Researcher: The target is a phage protein from bacteria.

Target sequence: MKRKPKYSESWRERAADLQIKIEAAILLAAAYPGDESWLYRTHNWVCEVAEGHAPEWWSDLDCEAVLPREEKRVHLFTEAQMMRGRSHKLVALSVTP

Starting nanobody, numbered sequentially along the chain: QVQLQESGGGLVQAGGSLRLSCAASGRTSDISGIGWFRQAPGKEREFVATVLTLGDVLVYADFVKGRFTLSRDNAKNMVYLQMNSLKPEDTAVYYCGALINRRERGESPEPIYWGQGTQVTVSS

Co-folded model of the target and the binder:
């Protein structure tokens, strides 16, 4: 019963990338005291956008207005946390079976 | 709902190696990432490394500098931390923590699920 989203696949992929960055930010922040509820709330709706399950009115224009802003917010938060714990670099590795 | 158990800690001489394991059980399909953290006496807990389920993305703290390697065995629901070239300043209790996947907008956050910890002691 799922309908086609009114926003592009490239925006879905970008939301999926943001989802990964938010998850990294949540785990990184778990080392330090603080209120990260905004990260969980942001993660929840970004997951819906990535899966094509955003509300019916959500369009390419909404993605363009919201996703880059949230990307920057998450990025700045992550940089601040890394300065507390010494910086690191995001890498992709293969999983050993 | 999700249980984590660390193992593999112990006493080792500087320059030595240890392999820590984090075994996950329960509703493991809900886990979106597992991280390693450590806490030495009198210090804040600090991030060590994490692996995210989506894309098999690995993140390491700067102090690791290639000495520690994460790996994952999906069939066994295990995450490993191979620690090489150990230094006395690596002495700490090491914890694994799991982030639970959230799918509904506006839900209250769920805390990180923590293991009990395993002691790593590196002697000079």
């Amino acid at each position: 019963m799922k309908r086609k989203p009114k926003y592009s696949e490239s925006w879905r992929e970008r939301a999926a990338d943001l989802q990964i960055k938010i998850e990294a930010a949540i785990l990184l922040a778990a080392a330090y005291p603080g209120d990260e509820s905004w990260l969980y709330r942001t993660h929840n709706w970004v997951c819906e956008v990535a899966e094509g399950h955003a509300p019916e009115w959500w369009s390419d224009l909404d993605c363009e207005a919201v996703l880059p802003r949230e990307e920057k917010r998450v990025h700045l938060f992550t940089e601040a946390q890394m300065m507390r714990g010494r910086s690191h670099k995001l890498v992709a590795l293969s999983v050993t079976p | 709902q999700v249980q984590l158990q660390e193992s593999g800690g112990g006493l080792v001489q500087a320059g030595g190696s240890l392999r820590l394991s984090c075994a996950a059980s329960g509703r493991t399909s809900d886990i979106s990432g597992i991280g390693w953290f450590r806490q030495a006496p009198g210090k804040e807990r600090e991030f060590v490394a994490t692996v995210l389920t989506l894309g098999d993305v690995l993140v390491y703290a700067d102090f690791v500098k290639g000495r520690f390697t994460l790996s994952r065995d999906n069939a066994k629901n295990m995450v490993y931390l191979q620690m090489n070239s150990l230094k006395p300043e690596d002495t700490a209790v090491y914890y694994c923590g799991a982030l639970i996947n959230r799918r509904e907008r506006g839900e209250s956050p769920e805390p990180i699920y923590w293991g009990q910890g395993t002691q790593v002691t590196v002697s000079s």

Modeller: All the structures and binding outcomes here are computed, and none is measured.

Researcher: The first round is E104Q, in the binder's CDR3. What does it do?

Modeller: The starting design has no reliable placement on the target, so E104 has no known partners. Predicted binding is essentially unchanged. Removing the charge leaves the placement uncertain, and the start remains the baseline.

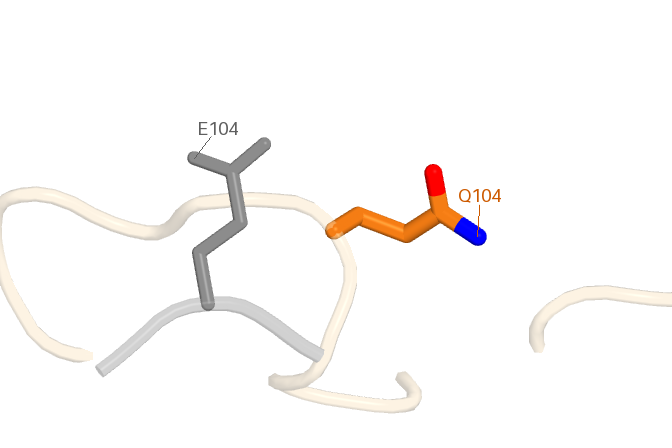
E104Q, with the old binder overlaid on the new pose and no target residue near enough to draw; close-ups show old side chains gray, new ones orange and target residues blue. These views use one predicted model apiece and draw its polar contacts as dashes; the discussion ignores those that don't recur across predictions.

Researcher: What about N101R, also in CDR3?

Modeller: N101 likewise has no contacts we can trust. The mutant is a better predicted binder and becomes the baseline. R101 forms a salt bridge with target E51, which may help settle the nanobody in one orientation.

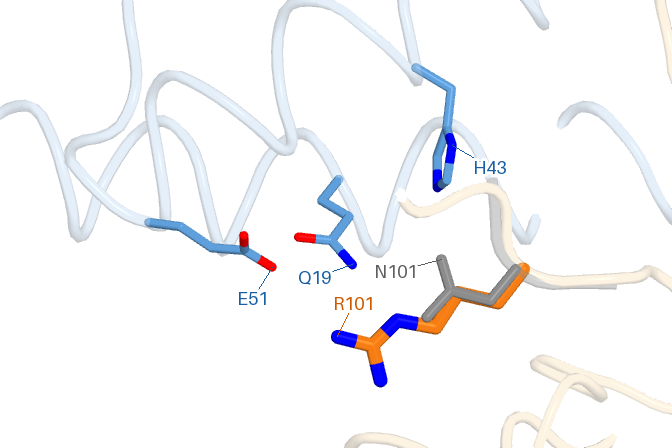
N101R with target Q19, H43 and E51.

Researcher: And V59A in CDR2?

Modeller: V59 makes no consistent contact with the target. Shortening it has little effect on predicted binding, so valine stays. A59 rests against target L90, apparently to little benefit.

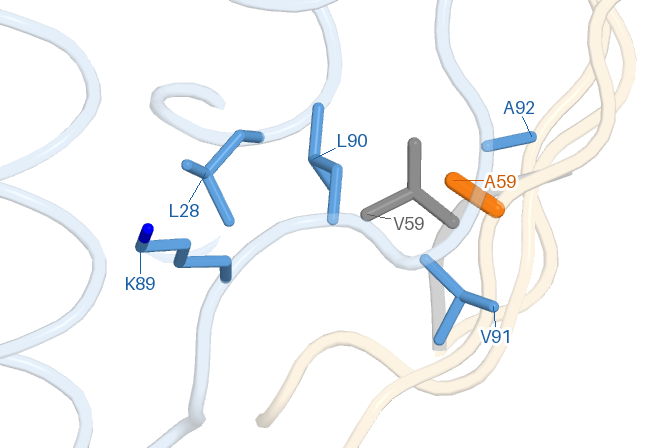
V59A with target L28, K89, L90, V91 and A92.

Researcher: How does L99F in CDR3 fare?

Modeller: L99 lies against E23, I26 and L27 on a target helix. The mutant is predicted to bind far more weakly and is dropped. It can no longer be placed reliably, perhaps because a rigid ring fits poorly where the branched leucine sat.

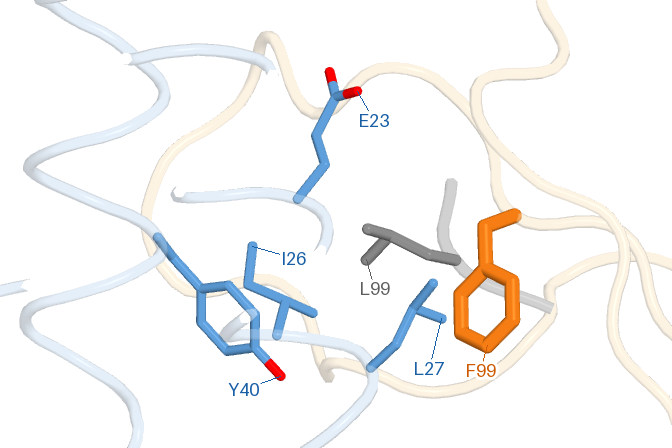
L99F with target E23, I26, L27 and Y40.

Researcher: What happens with L54K in CDR2?

Modeller: L54 only grazes target Q19. Lysine is predicted to improve binding and joins the baseline. K54 leans on target I20, plausibly using its hydrocarbon stem while its charge stays in water. CDR3 changes too: R102 takes over the salt bridge to target E51 from R101, and R105 meets target H53, so the gain may not be purely local.

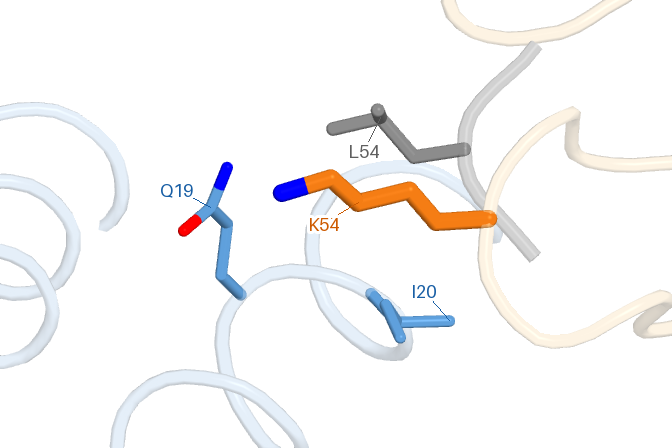
L54K with target Q19 and I20.

Researcher: What about G35D+E110A, in CDR1 and CDR3?

Modeller: G35 brushes target L27, and E110 brushes target Y40. The pair gives a poorer predicted binder and is not kept. D35 presses against L27, A110 still skims Y40, and binder W114 loses target A30. A charge beside a leucine is probably costly, though the two mutations aren't separated here.

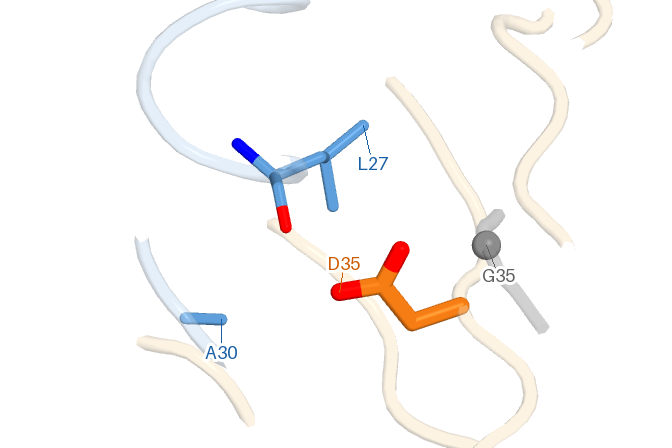
G35D with target L27 and A30.

Researcher: And L99F on the present baseline?

Modeller: L99 still touches target E23, I26 and L27. Phenylalanine is predicted to impair binding here too, so leucine stays. F99 keeps I26 and L27 and reaches target Y40 and H43, but leaves E23, while binder R102 loses its salt bridge to E51. Touching more residues apparently doesn't mean fitting better.

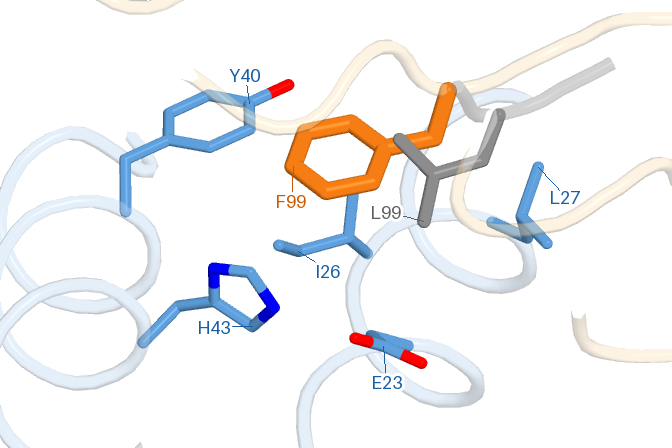
L99F with target E23, I26, L27, Y40 and H43.

Researcher: What does G33V+G55Y do, in CDR1 and CDR2?

Modeller: G33 has slight contact with target L27, and G55 with target I20. Together the mutations are predicted to impair binding severely, and both are discarded. No dependable pose remains. Added bulk or lost backbone freedom could be responsible, at either site or both.

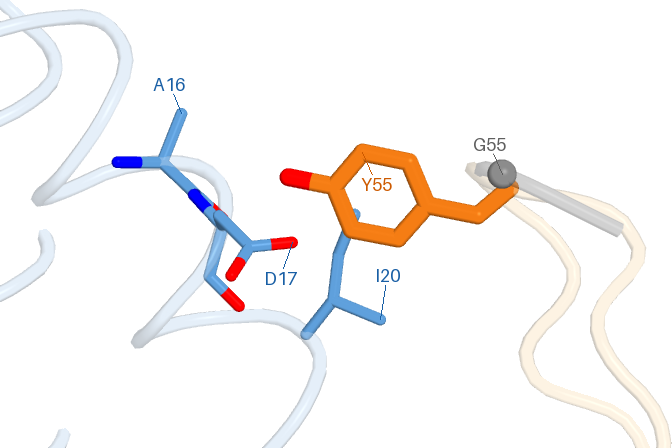
G55Y, with the variant overlaid on the earlier pose, beside target A16, D17 and I20.

Researcher: How about R101K?

Modeller: By now R101 has no stable target partner. Predicted binding hardly moves, and arginine stays. K101 finds no partner either, so either positive side chain seems to serve.

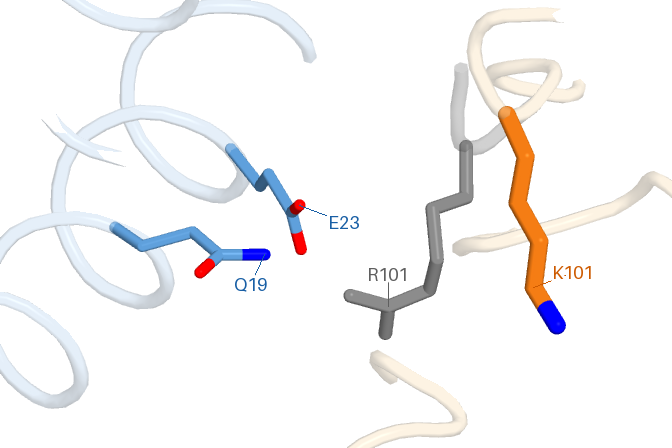
R101K with target Q19 and E23.

Researcher: And S32L in CDR1?

Modeller: S32 just reaches target E23. The mutant is predicted to bind more tightly and becomes the baseline. L32 sits against E23, probably covering the hydrocarbon part of the glutamate, and binder L99 gains target Y40. The salt bridge from R102 to target E51 disappears, suggesting that close packing matters more than that charge pair.

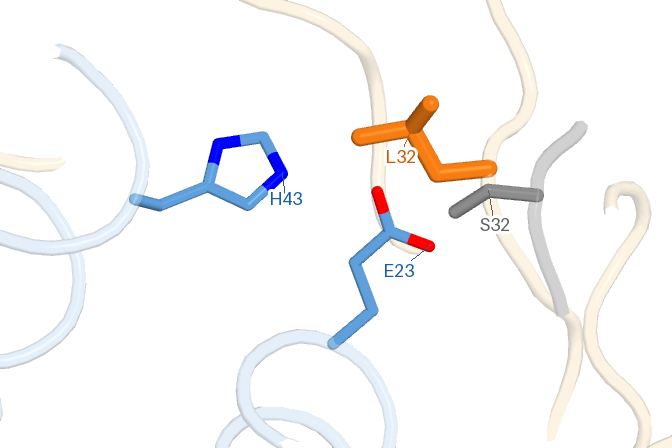
S32L with target E23 and H43.

Researcher: What comes of L99M+R105Y, both in CDR3?

Modeller: L99 contacts target E23, I26, L27 and Y40, while R105 now lies against target N44 and E48. This is a poorer predicted binder, so the baseline stands. The pose shifts, M99 keeps its partners except Y40, and Y105 has no lasting contact. Either mutation could account for the decline.

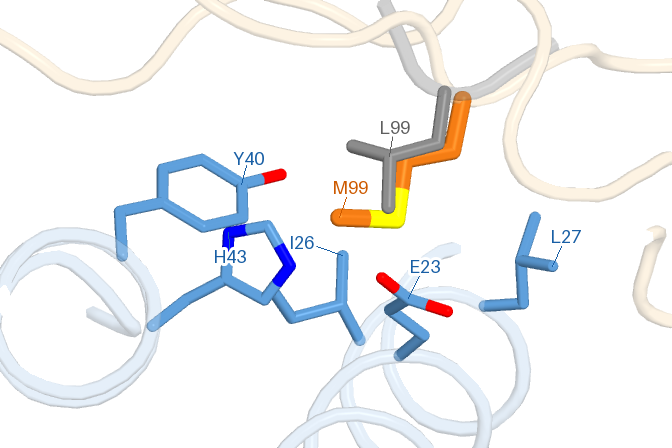
L99M with target E23, I26, L27, Y40 and H43.

Researcher: What about G106Q in the same loop?

Modeller: G106 grazes target N44. The mutant is predicted to bind about as well and is not adopted. Q106 also only grazes N44. The pose moves and L99 loses target Y40, so that contact alone seems not to be decisive.

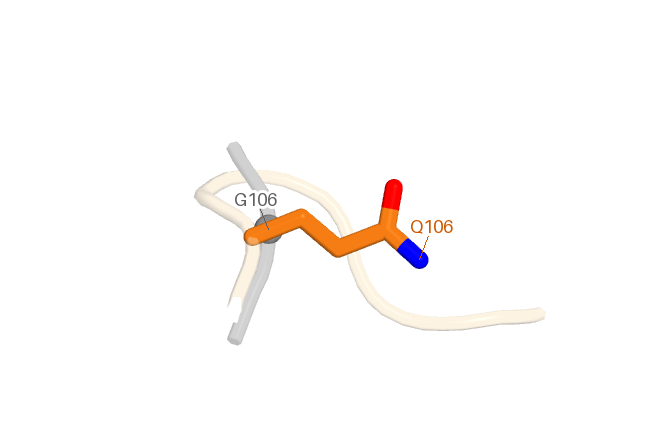
G106Q, with no target residue near enough to draw.

Researcher: And P109A, further along CDR3?

Modeller: P109 rests on target S37 and Y40. Alanine makes no real difference to predicted binding, and proline stays. A109 holds neither contact, and L99 again loses Y40, which suggests this edge of the interface contributes little.

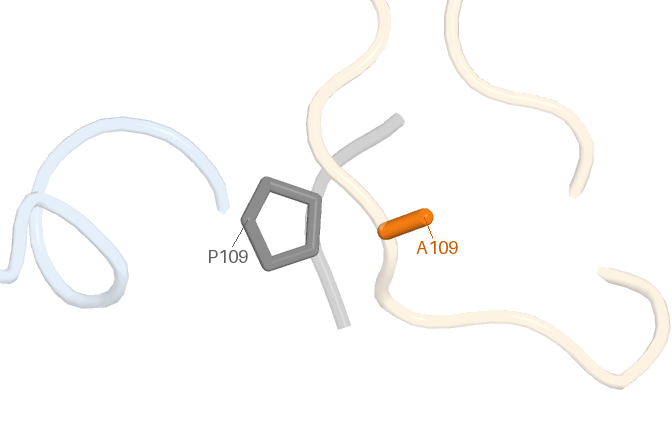
P109A, with the old binder overlaid on the new pose and no target residue near enough to draw.

Researcher: How does L52I+P111K fare, in CDR2 and CDR3?

Modeller: L52 lies across target I20, E23 and A24, while P111 has no regular partner. The pair is predicted to improve binding, and both enter the baseline. I52 keeps the same partners, and K111 brushes target Y40. Binder K54 adds target A16 and Q19, and binder I112 gains target L27. The loops seem to sit more snugly along the helix, but neither mutation can take the credit alone.

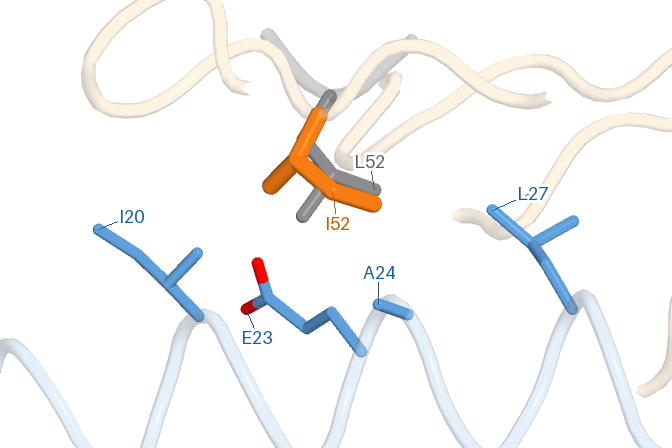
L52I with target I20, E23, A24 and L27.

Researcher: What does G35I do?

Modeller: G35 still only skims target L27. Isoleucine makes a much poorer predicted binder and is rejected. I35 does contact L27, but the pose shifts. Binder F37 and T50 lose L27, I52 trades target I20 for L27, and F47 picks up target A31 and S87. Since the aspartate variant also fell back, glycine probably leaves room for L27 that even a hydrophobic side chain obstructs.

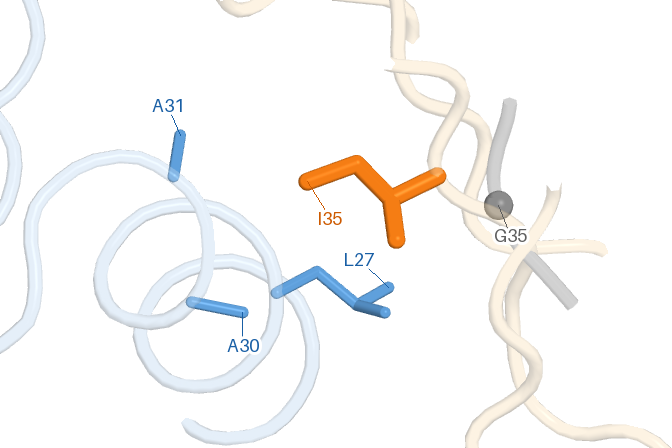
G35I with target L27, A30 and A31.

Researcher: And E110S?

Modeller: E110 now makes a backbone hydrogen bond with target Y40. Predicted binding stays about level, so glutamate remains. S110 rests against Y40 instead. The charge seems dispensable, which points tentatively to G35D as the trouble in the earlier pair.

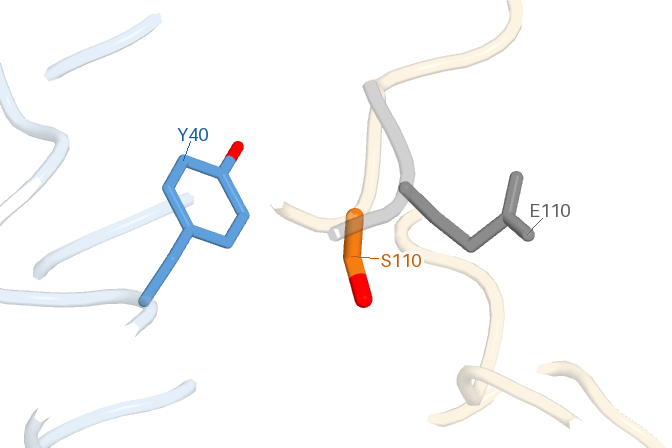
E110S with target Y40.

Researcher: What about S108G in CDR3?

Modeller: S108 has no persistent target contact. The mutant is neither a better nor a poorer predicted binder, and serine stays. G108 comes lightly against target Y40, H43 and N44, P109 gains H43, and L99 loses Y40. These small exchanges may cancel out.

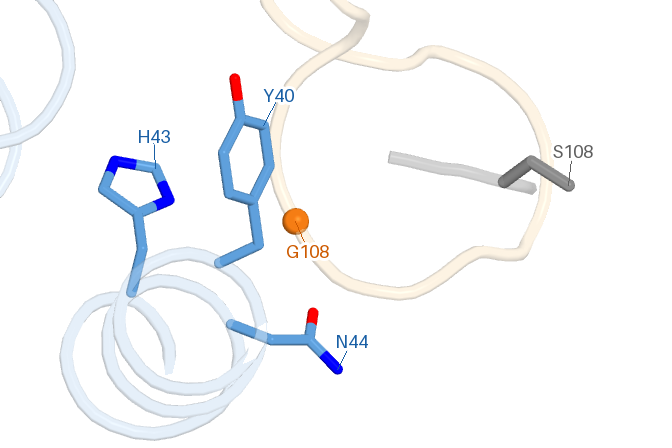
S108G, with the old binder overlaid on the new pose, beside target Y40, H43 and N44.

Researcher: How about V57T in CDR2?

Modeller: V57 sits against target I20. Threonine leaves predicted binding much the same and is not carried forward. T57 keeps that contact, probably because it shares valine's branched shape.

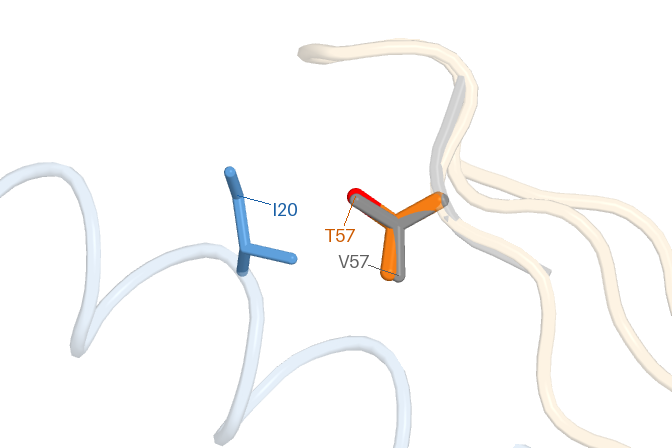
V57T with target I20.

Researcher: And K54S+L99P?

Modeller: K54 covers target A16, Q19 and I20, and L99 touches target E23, I26, L27 and Y40. The double mutant is predicted to bind much more weakly and is discarded. Its placement becomes unreliable. Serine lacks lysine's reach and proline could distort CDR3, but their shares of the loss are unknown.

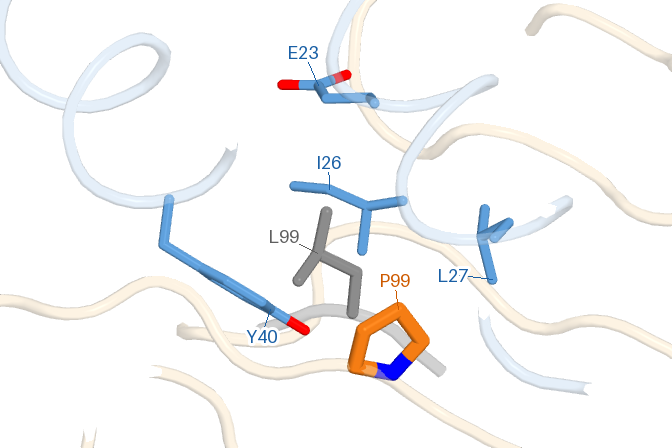
L99P with target E23, I26, L27 and Y40.

Researcher: Which design comes out best overall?

Modeller: The one carrying S32L+L52I+L54K+N101R+P111K. It is a far better predicted binder than the start, and its interface is modelled with confidence.

Final sequence: QVQLQESGGGLVQAGGSLRLSCAASGRTSDILGIGWFRQAPGKEREFVATVITKGDVLVYADFVKGRFTLSRDNAKNMVYLQMNSLKPEDTAVYYCGALIRRRERGESPEKIYWGQGTQVTVSS

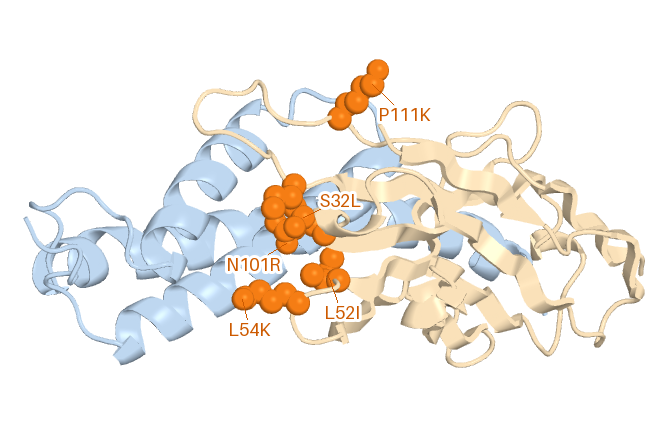
The final complex, with the target pale blue, the binder pale orange and side chains that differ from the start as orange spheres.

Researcher: So what does this target want from a binder?

Modeller: The predictions favor close, mostly hydrophobic cover of the target's helical face from A16 to A31. Binder K54, I52 and V57 gather around target I20, and L32, I52 and L99 meet target E23. Target L27 is enclosed by binder F37, T50, L99 and I112. That suggests medium-sized aliphatic side chains at binder 32, 52 and 99, a long one such as lysine at 54, and glycine at 35 to leave space.

The binder's framework contributes too, though no round varies it. Aromatic F37 and W114 meet target A30, F47 meets target L28 and M82, and F63 meets target K89. Binder E44 and D62 form salt bridges with target R84 and R86, respectively. In CDR3, R102 hydrogen-bonds to target N44, while positions 106 and 108 to 110 tolerate the single mutations tried.

The predictions disfavor bulk at binder 35 and phenylalanine at 99. They also caution against enlarging glycines 33 and 55 together, or putting methionine or proline at 99, though that evidence comes only from paired mutations. Overall, they favor keeping the fit around target L27 over adding contacts that disturb it.